The target was a GNAT-family acetyltransferase from Rothia, possibly a single domain of it, and the starting design was an 85-residue minibinder.

Target: MPDALTIRPATPNDAQSIARIRVQGWRFAYQGLISQDYLDSLSVAEDTERMRGYLSQFPRNSPPSRSASVQGSGDGEKRSFMLAARGDAVLGFCGFSAVPDKAYRPERAVPAGTMVGRLHSLYIDPDSLGQSIGHTLMNHALSTFAAWGCEHATLWVLEGNSRAISFYERQGWRCTGATKVDQSFGPCLVEHEMTVQL

Starting design: MLERRVPLFGGRIGTARIRLLPGNRVAVELTWEDNGEVVTRRKVFQHVSLEADEVSLDFSPFSPPELLMPVEIEVPREELLRTAQ

All structures and binding outcomes here were computed, and none was measured.

The binder's fourth strand paired with the target backbone around Val181 and Gln183. Its loop from Pro61 to Pro70 lay across target Trp156, Trp26, Tyr54 and His120, while binder acids formed salt bridges with target Arg50 and Arg118. This design was the first lead.

## Mutant 1: L68H

Binder Leu68 packed against target Arg50, Met51 and Tyr54. L68H was predicted to impair binding severely. No reliable pose emerged, perhaps because a polar ring suited this greasy helical patch poorly.

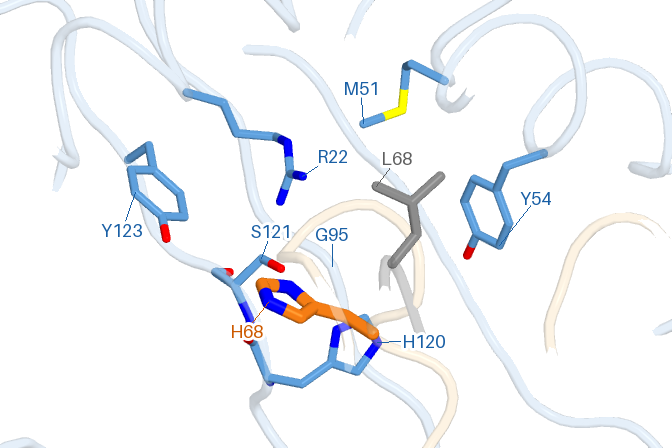
L68H near target Met51 and Tyr54, with the old side chain gray, the new one orange and target residues blue. Here and below, any dashes link polar atoms that lie close in one sampled model; the discussion ignores those that don't recur across predictions.

## Mutant 2: Q46S

Binder Gln46 touched target Thr179 and Val181, with a backbone hydrogen bond to Thr179. Q46S was expected to leave binding as it was. Serine kept that bond and added others to Thr179, possibly offsetting the lost packing.

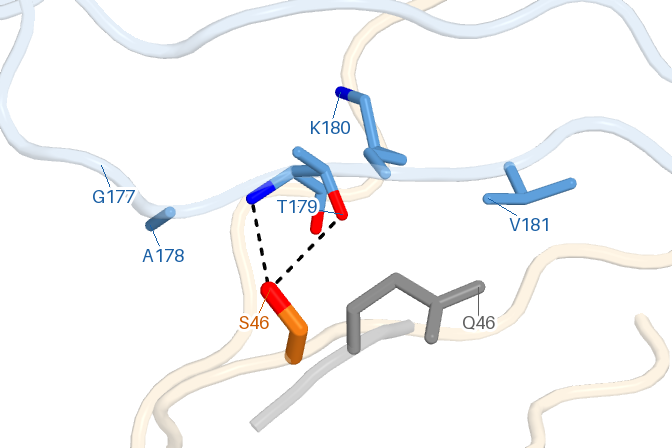
Q46S beside target Thr179 and Val181.

## Mutant 3: F45E, P70S

Binder Phe45 rested on target Lys180, and Pro70 on target His120. The pair came out far worse than the current lead in the prediction. Ser70 still met His120, but Glu45 lost the Lys180 packing, and the strand's contacts shifted. Either mutation could have been responsible.

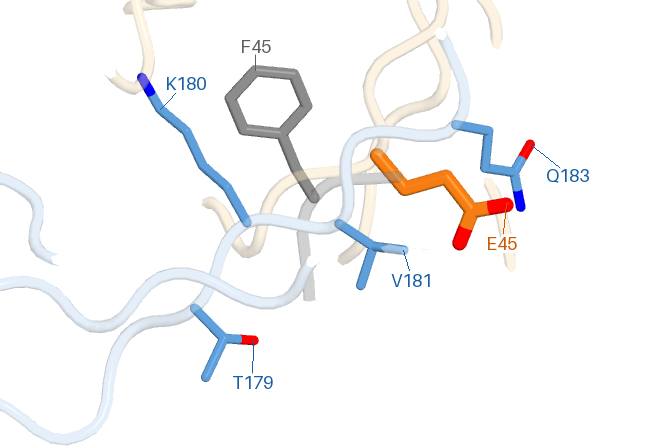
F45E near target Lys180 and Val181.

## Mutant 4: P65F, M69W

Binder Pro65 touched target Trp26 and Leu42, its backbone bonding to Arg22, while Met69 touched target Tyr54. This variant was predicted to bind better and became the current lead. Phe65 kept those contacts and added packing on target Arg22, Val23 and Asp47. Trp69 extended to target Gly95, Phe96 and His120. The larger rings probably filled spare room, though their contributions were not separated.

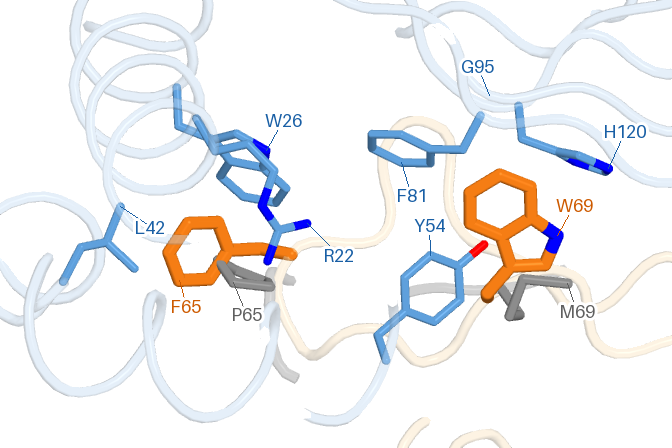
P65F and M69W among target Arg22, Trp26, Tyr54 and His120.

## Mutant 5: F9Y, S56N

Binder Phe9 lay against target Tyr54, and Ser56 grazed target Lys102 and Ala103. In the model, the mutations left binding essentially unaffected. Tyr9 preserved the aromatic contact, and Asn56 remained peripheral.

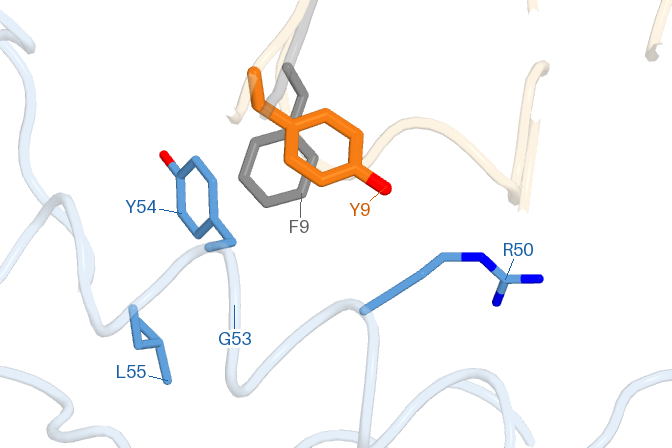
F9Y beside target Tyr54.

## Mutant 6: S56W

Binder Ser56 only skimmed target Lys102 and Ala103. S56W was expected to make little difference. Tryptophan packed on Ala103, apparently too marginal a contact to matter.

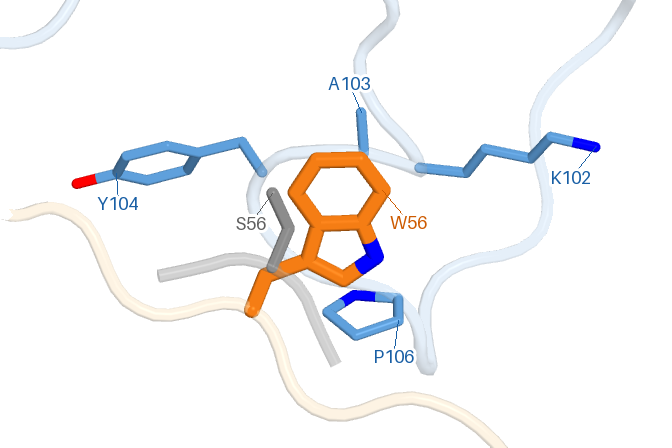
S56W near target Lys102 and Ala103.

## Mutant 7: N35L, S63L

Binder Asn35 had no consistent target contact, and Ser63 brushed target Trp26. The prediction favored this mutant, which became the current lead. Leu35 lay along target Glu46, Glu49 and Arg50, and Leu63 met target Trp26, Asp182 and Glu191. Charged side chains have nonpolar stems, and covering these and the tryptophan ring may explain the pair's gain.

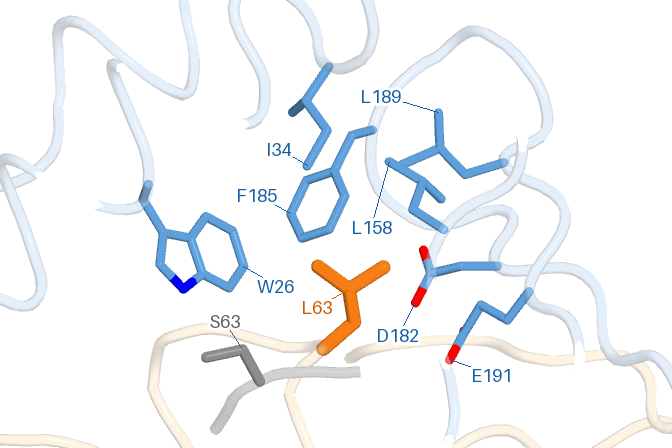
S63L among target Trp26, Asp182 and Glu191.

## Mutant 8: F45M, L68N

Binder Phe45 packed on target Lys180, and Leu68 on target Arg50, Met51 and Tyr54. The variant was predicted to bind far worse, and it had no dependable pose. A polar residue at 68 was again the suspect, although Met45 could not be excluded.

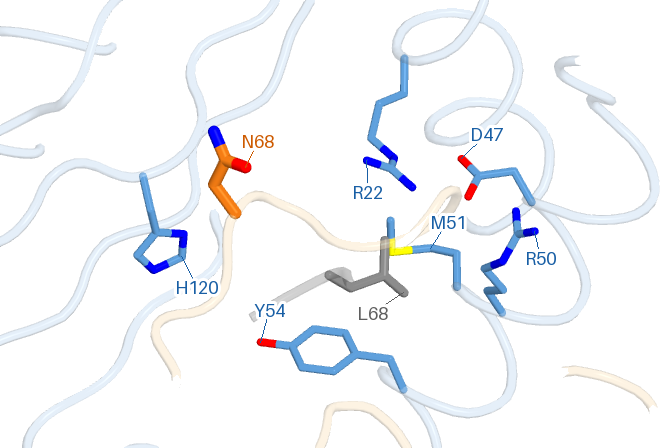
L68N near target Arg50, Met51 and Tyr54.

## Mutant 9: L35H, W69L

Binder Leu35 covered target Glu46, Glu49 and Arg50, while Trp69 by now touched target Tyr54, Phe58, Arg79, Phe96 and His120. The modeled mutations sharply impaired binding. The binder could not be placed with confidence. Leucine may have underfilled the aromatic pocket, but His35 could also have contributed.

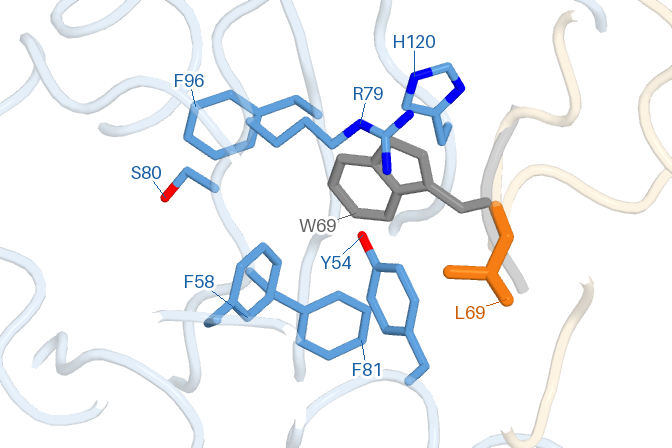
W69L among target Tyr54, Phe58 and Phe96.

## Mutant 10: R41Q, A52R

Binder Arg41 lay on target Ser184 and Phe185, whereas Ala52 made no lasting contact. Together, the mutations were expected to weaken binding greatly. The pose shifted, Gln41 only grazed Ser184, and Arg52 found no steady partner. Losing the arginine's contact with the Phe185 ring was a plausible cause, though it was not tested alone.

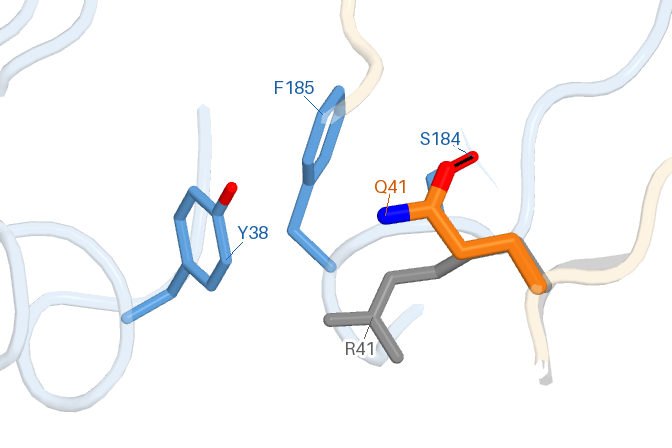
R41Q beside target Ser184 and Phe185.

## Mutant 11: S56R, F62E

Binder Ser56 had no steady contact here, while Phe62 touched target Tyr30, Trp156, Val157, Leu158 and Glu191. The mutant was computed to be about equivalent to the current lead. Arg56 reached target Ala103, and Glu62 hydrogen-bonded to target Tyr30 and Tyr123. Despite its broad packing, the phenylalanine seemed replaceable.

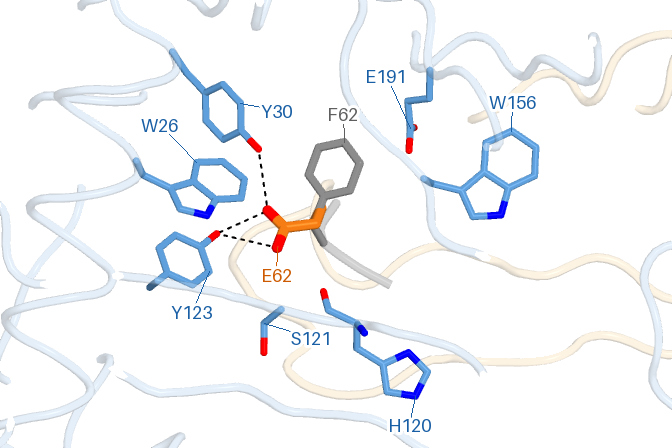
F62E near target Tyr30, Tyr123 and Trp156.

## Mutant 12: W69M

Binder Trp69 sat among target Tyr54, Phe58, Arg79, Phe96 and His120. W69M, which restored the starting residue, was predicted to bind far worse. No trustworthy pose was found. This single mutation showed that the current lead depended on the tryptophan, probably because a flexible methionine could not match its broad, flat surface.

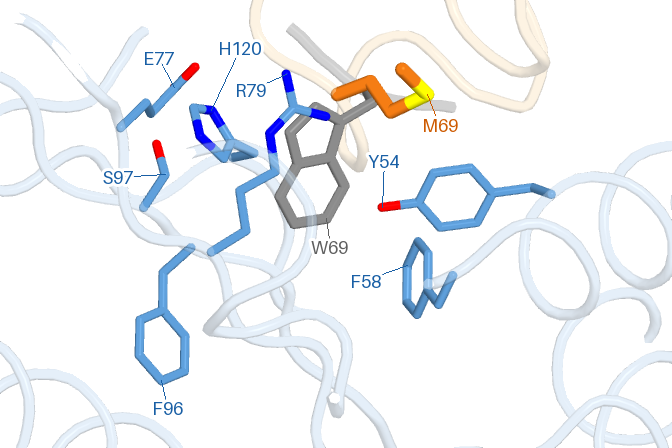
W69M among target Tyr54, Phe96 and His120.

## Mutant 13: F65Y, L68M

Binder Phe65 contacted target Arg22, Val23, Trp26, Tyr38, Leu42 and Asp47, and Leu68 contacted target Arg50, Met51 and Tyr54. Modeled binding was largely unchanged. Tyr65 lost Val23 but hydrogen-bonded to Asp47, while Met68 kept the leucine's partners and added Arg22. Keeping a ring at 65 and a nonpolar chain at 68 apparently sufficed.

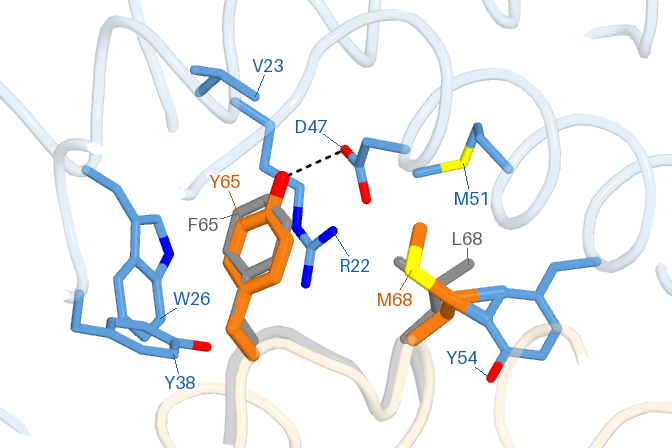
F65Y and L68M near target Trp26, Asp47, Met51 and Tyr54.

## Mutant 14: G10Y, D34A

Binder Gly10 lightly touched target Gln57 and Asn61, and Asp34 formed a salt bridge with target Arg50. The pair was expected to weaken binding drastically. With no credible pose, the cause stayed open: tyrosine may have crowded or strained the loop, and alanine could not form the salt bridge.

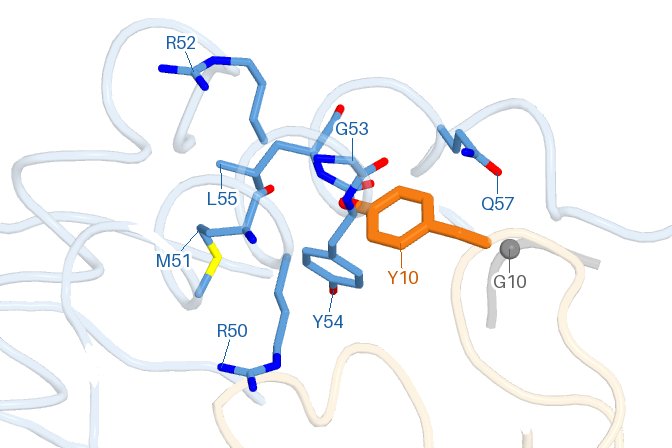
G10Y near target Tyr54 and Gln57.

## Mutant 15: F62P

Binder Phe62 packed on target Tyr30, Trp156, Val157, Leu158 and Glu191. F62P outperformed the current lead in the prediction and replaced it. Proline retained only Trp156, but binder Leu63 gained target Leu189, Leu68 gained target Arg22, and Asp58 formed a salt bridge with target Lys180. A second proline beside binder Pro61 may have held the loop in a shape that seated its neighbors better.

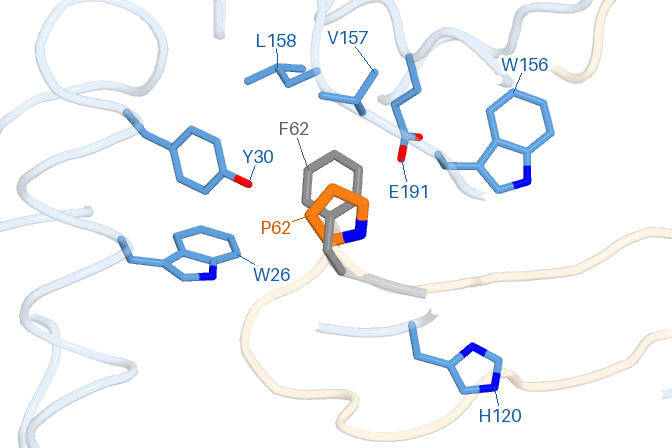
F62P near target Tyr30 and Trp156.

## Mutant 16: S49R, S56Y

Binder Ser49 had no stable contact, and Ser56 just reached target Lys102. The variant was predicted to bind about as well, so the current lead stayed. Arg49 grazed target Glu107, while Tyr56 packed on target Ala103 and Tyr104 and hydrogen-bonded to Arg118. Again, added contacts at this edge brought no evident benefit.

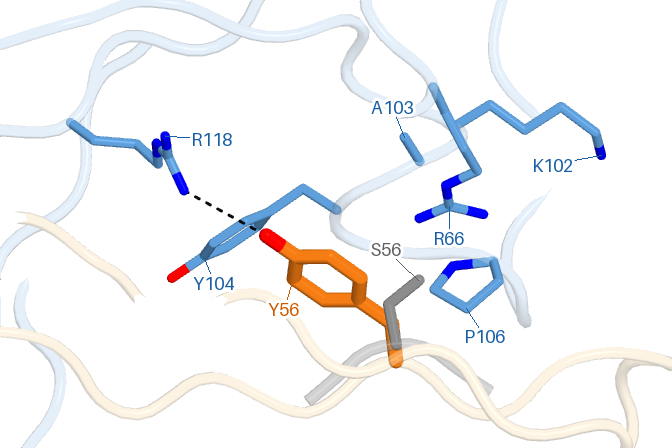
S56Y near target Ala103, Tyr104 and Arg118.

## What the predictions favored

The best design carried N35L, F62P, S63L, P65F and M69W. It had a confidently modeled interface and was predicted to bind far better than the start.

Final design: MLERRVPLFGGRIGTARIRLLPGNRVAVELTWEDLGEVVTRRKVFQHVSLEADEVSLDFSPPLPFELLWPVEIEVPREELLRTAQ

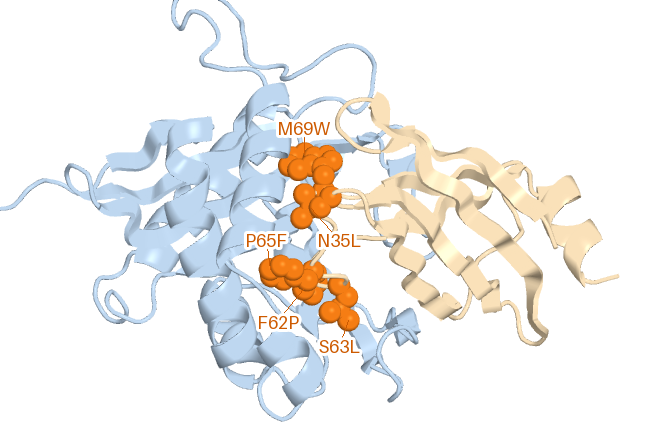
The final complex, with the target pale blue, the binder pale orange and the side chains changed from the start as orange spheres.

The predictions favored a binder loop that filled the target's aromatic and nonpolar surfaces. The clearest preferences were tryptophan at binder position 69, among target Tyr54, Phe58, Phe96 and His120, and leucine or methionine at 68, against target Met51 and Tyr54. Proline at 62, on target Trp156, did better than phenylalanine despite touching less. An aromatic at 65 against target Trp26, and leucines at 35 and 63, were also favored, although each arrived in a paired mutation.

Around this loop, the best model retained the strand pairing with target Val181 and Gln183, and acids facing target Arg50 and Arg118. Binder positions 46 and 56 tolerated change without predicted gain. The predictions argued against a polar residue at 68 or a smaller one at 69. They also suggested caution in replacing binder Gly10, Asp34, Arg41, Phe45 or Pro70, though the evidence there came only from double mutants.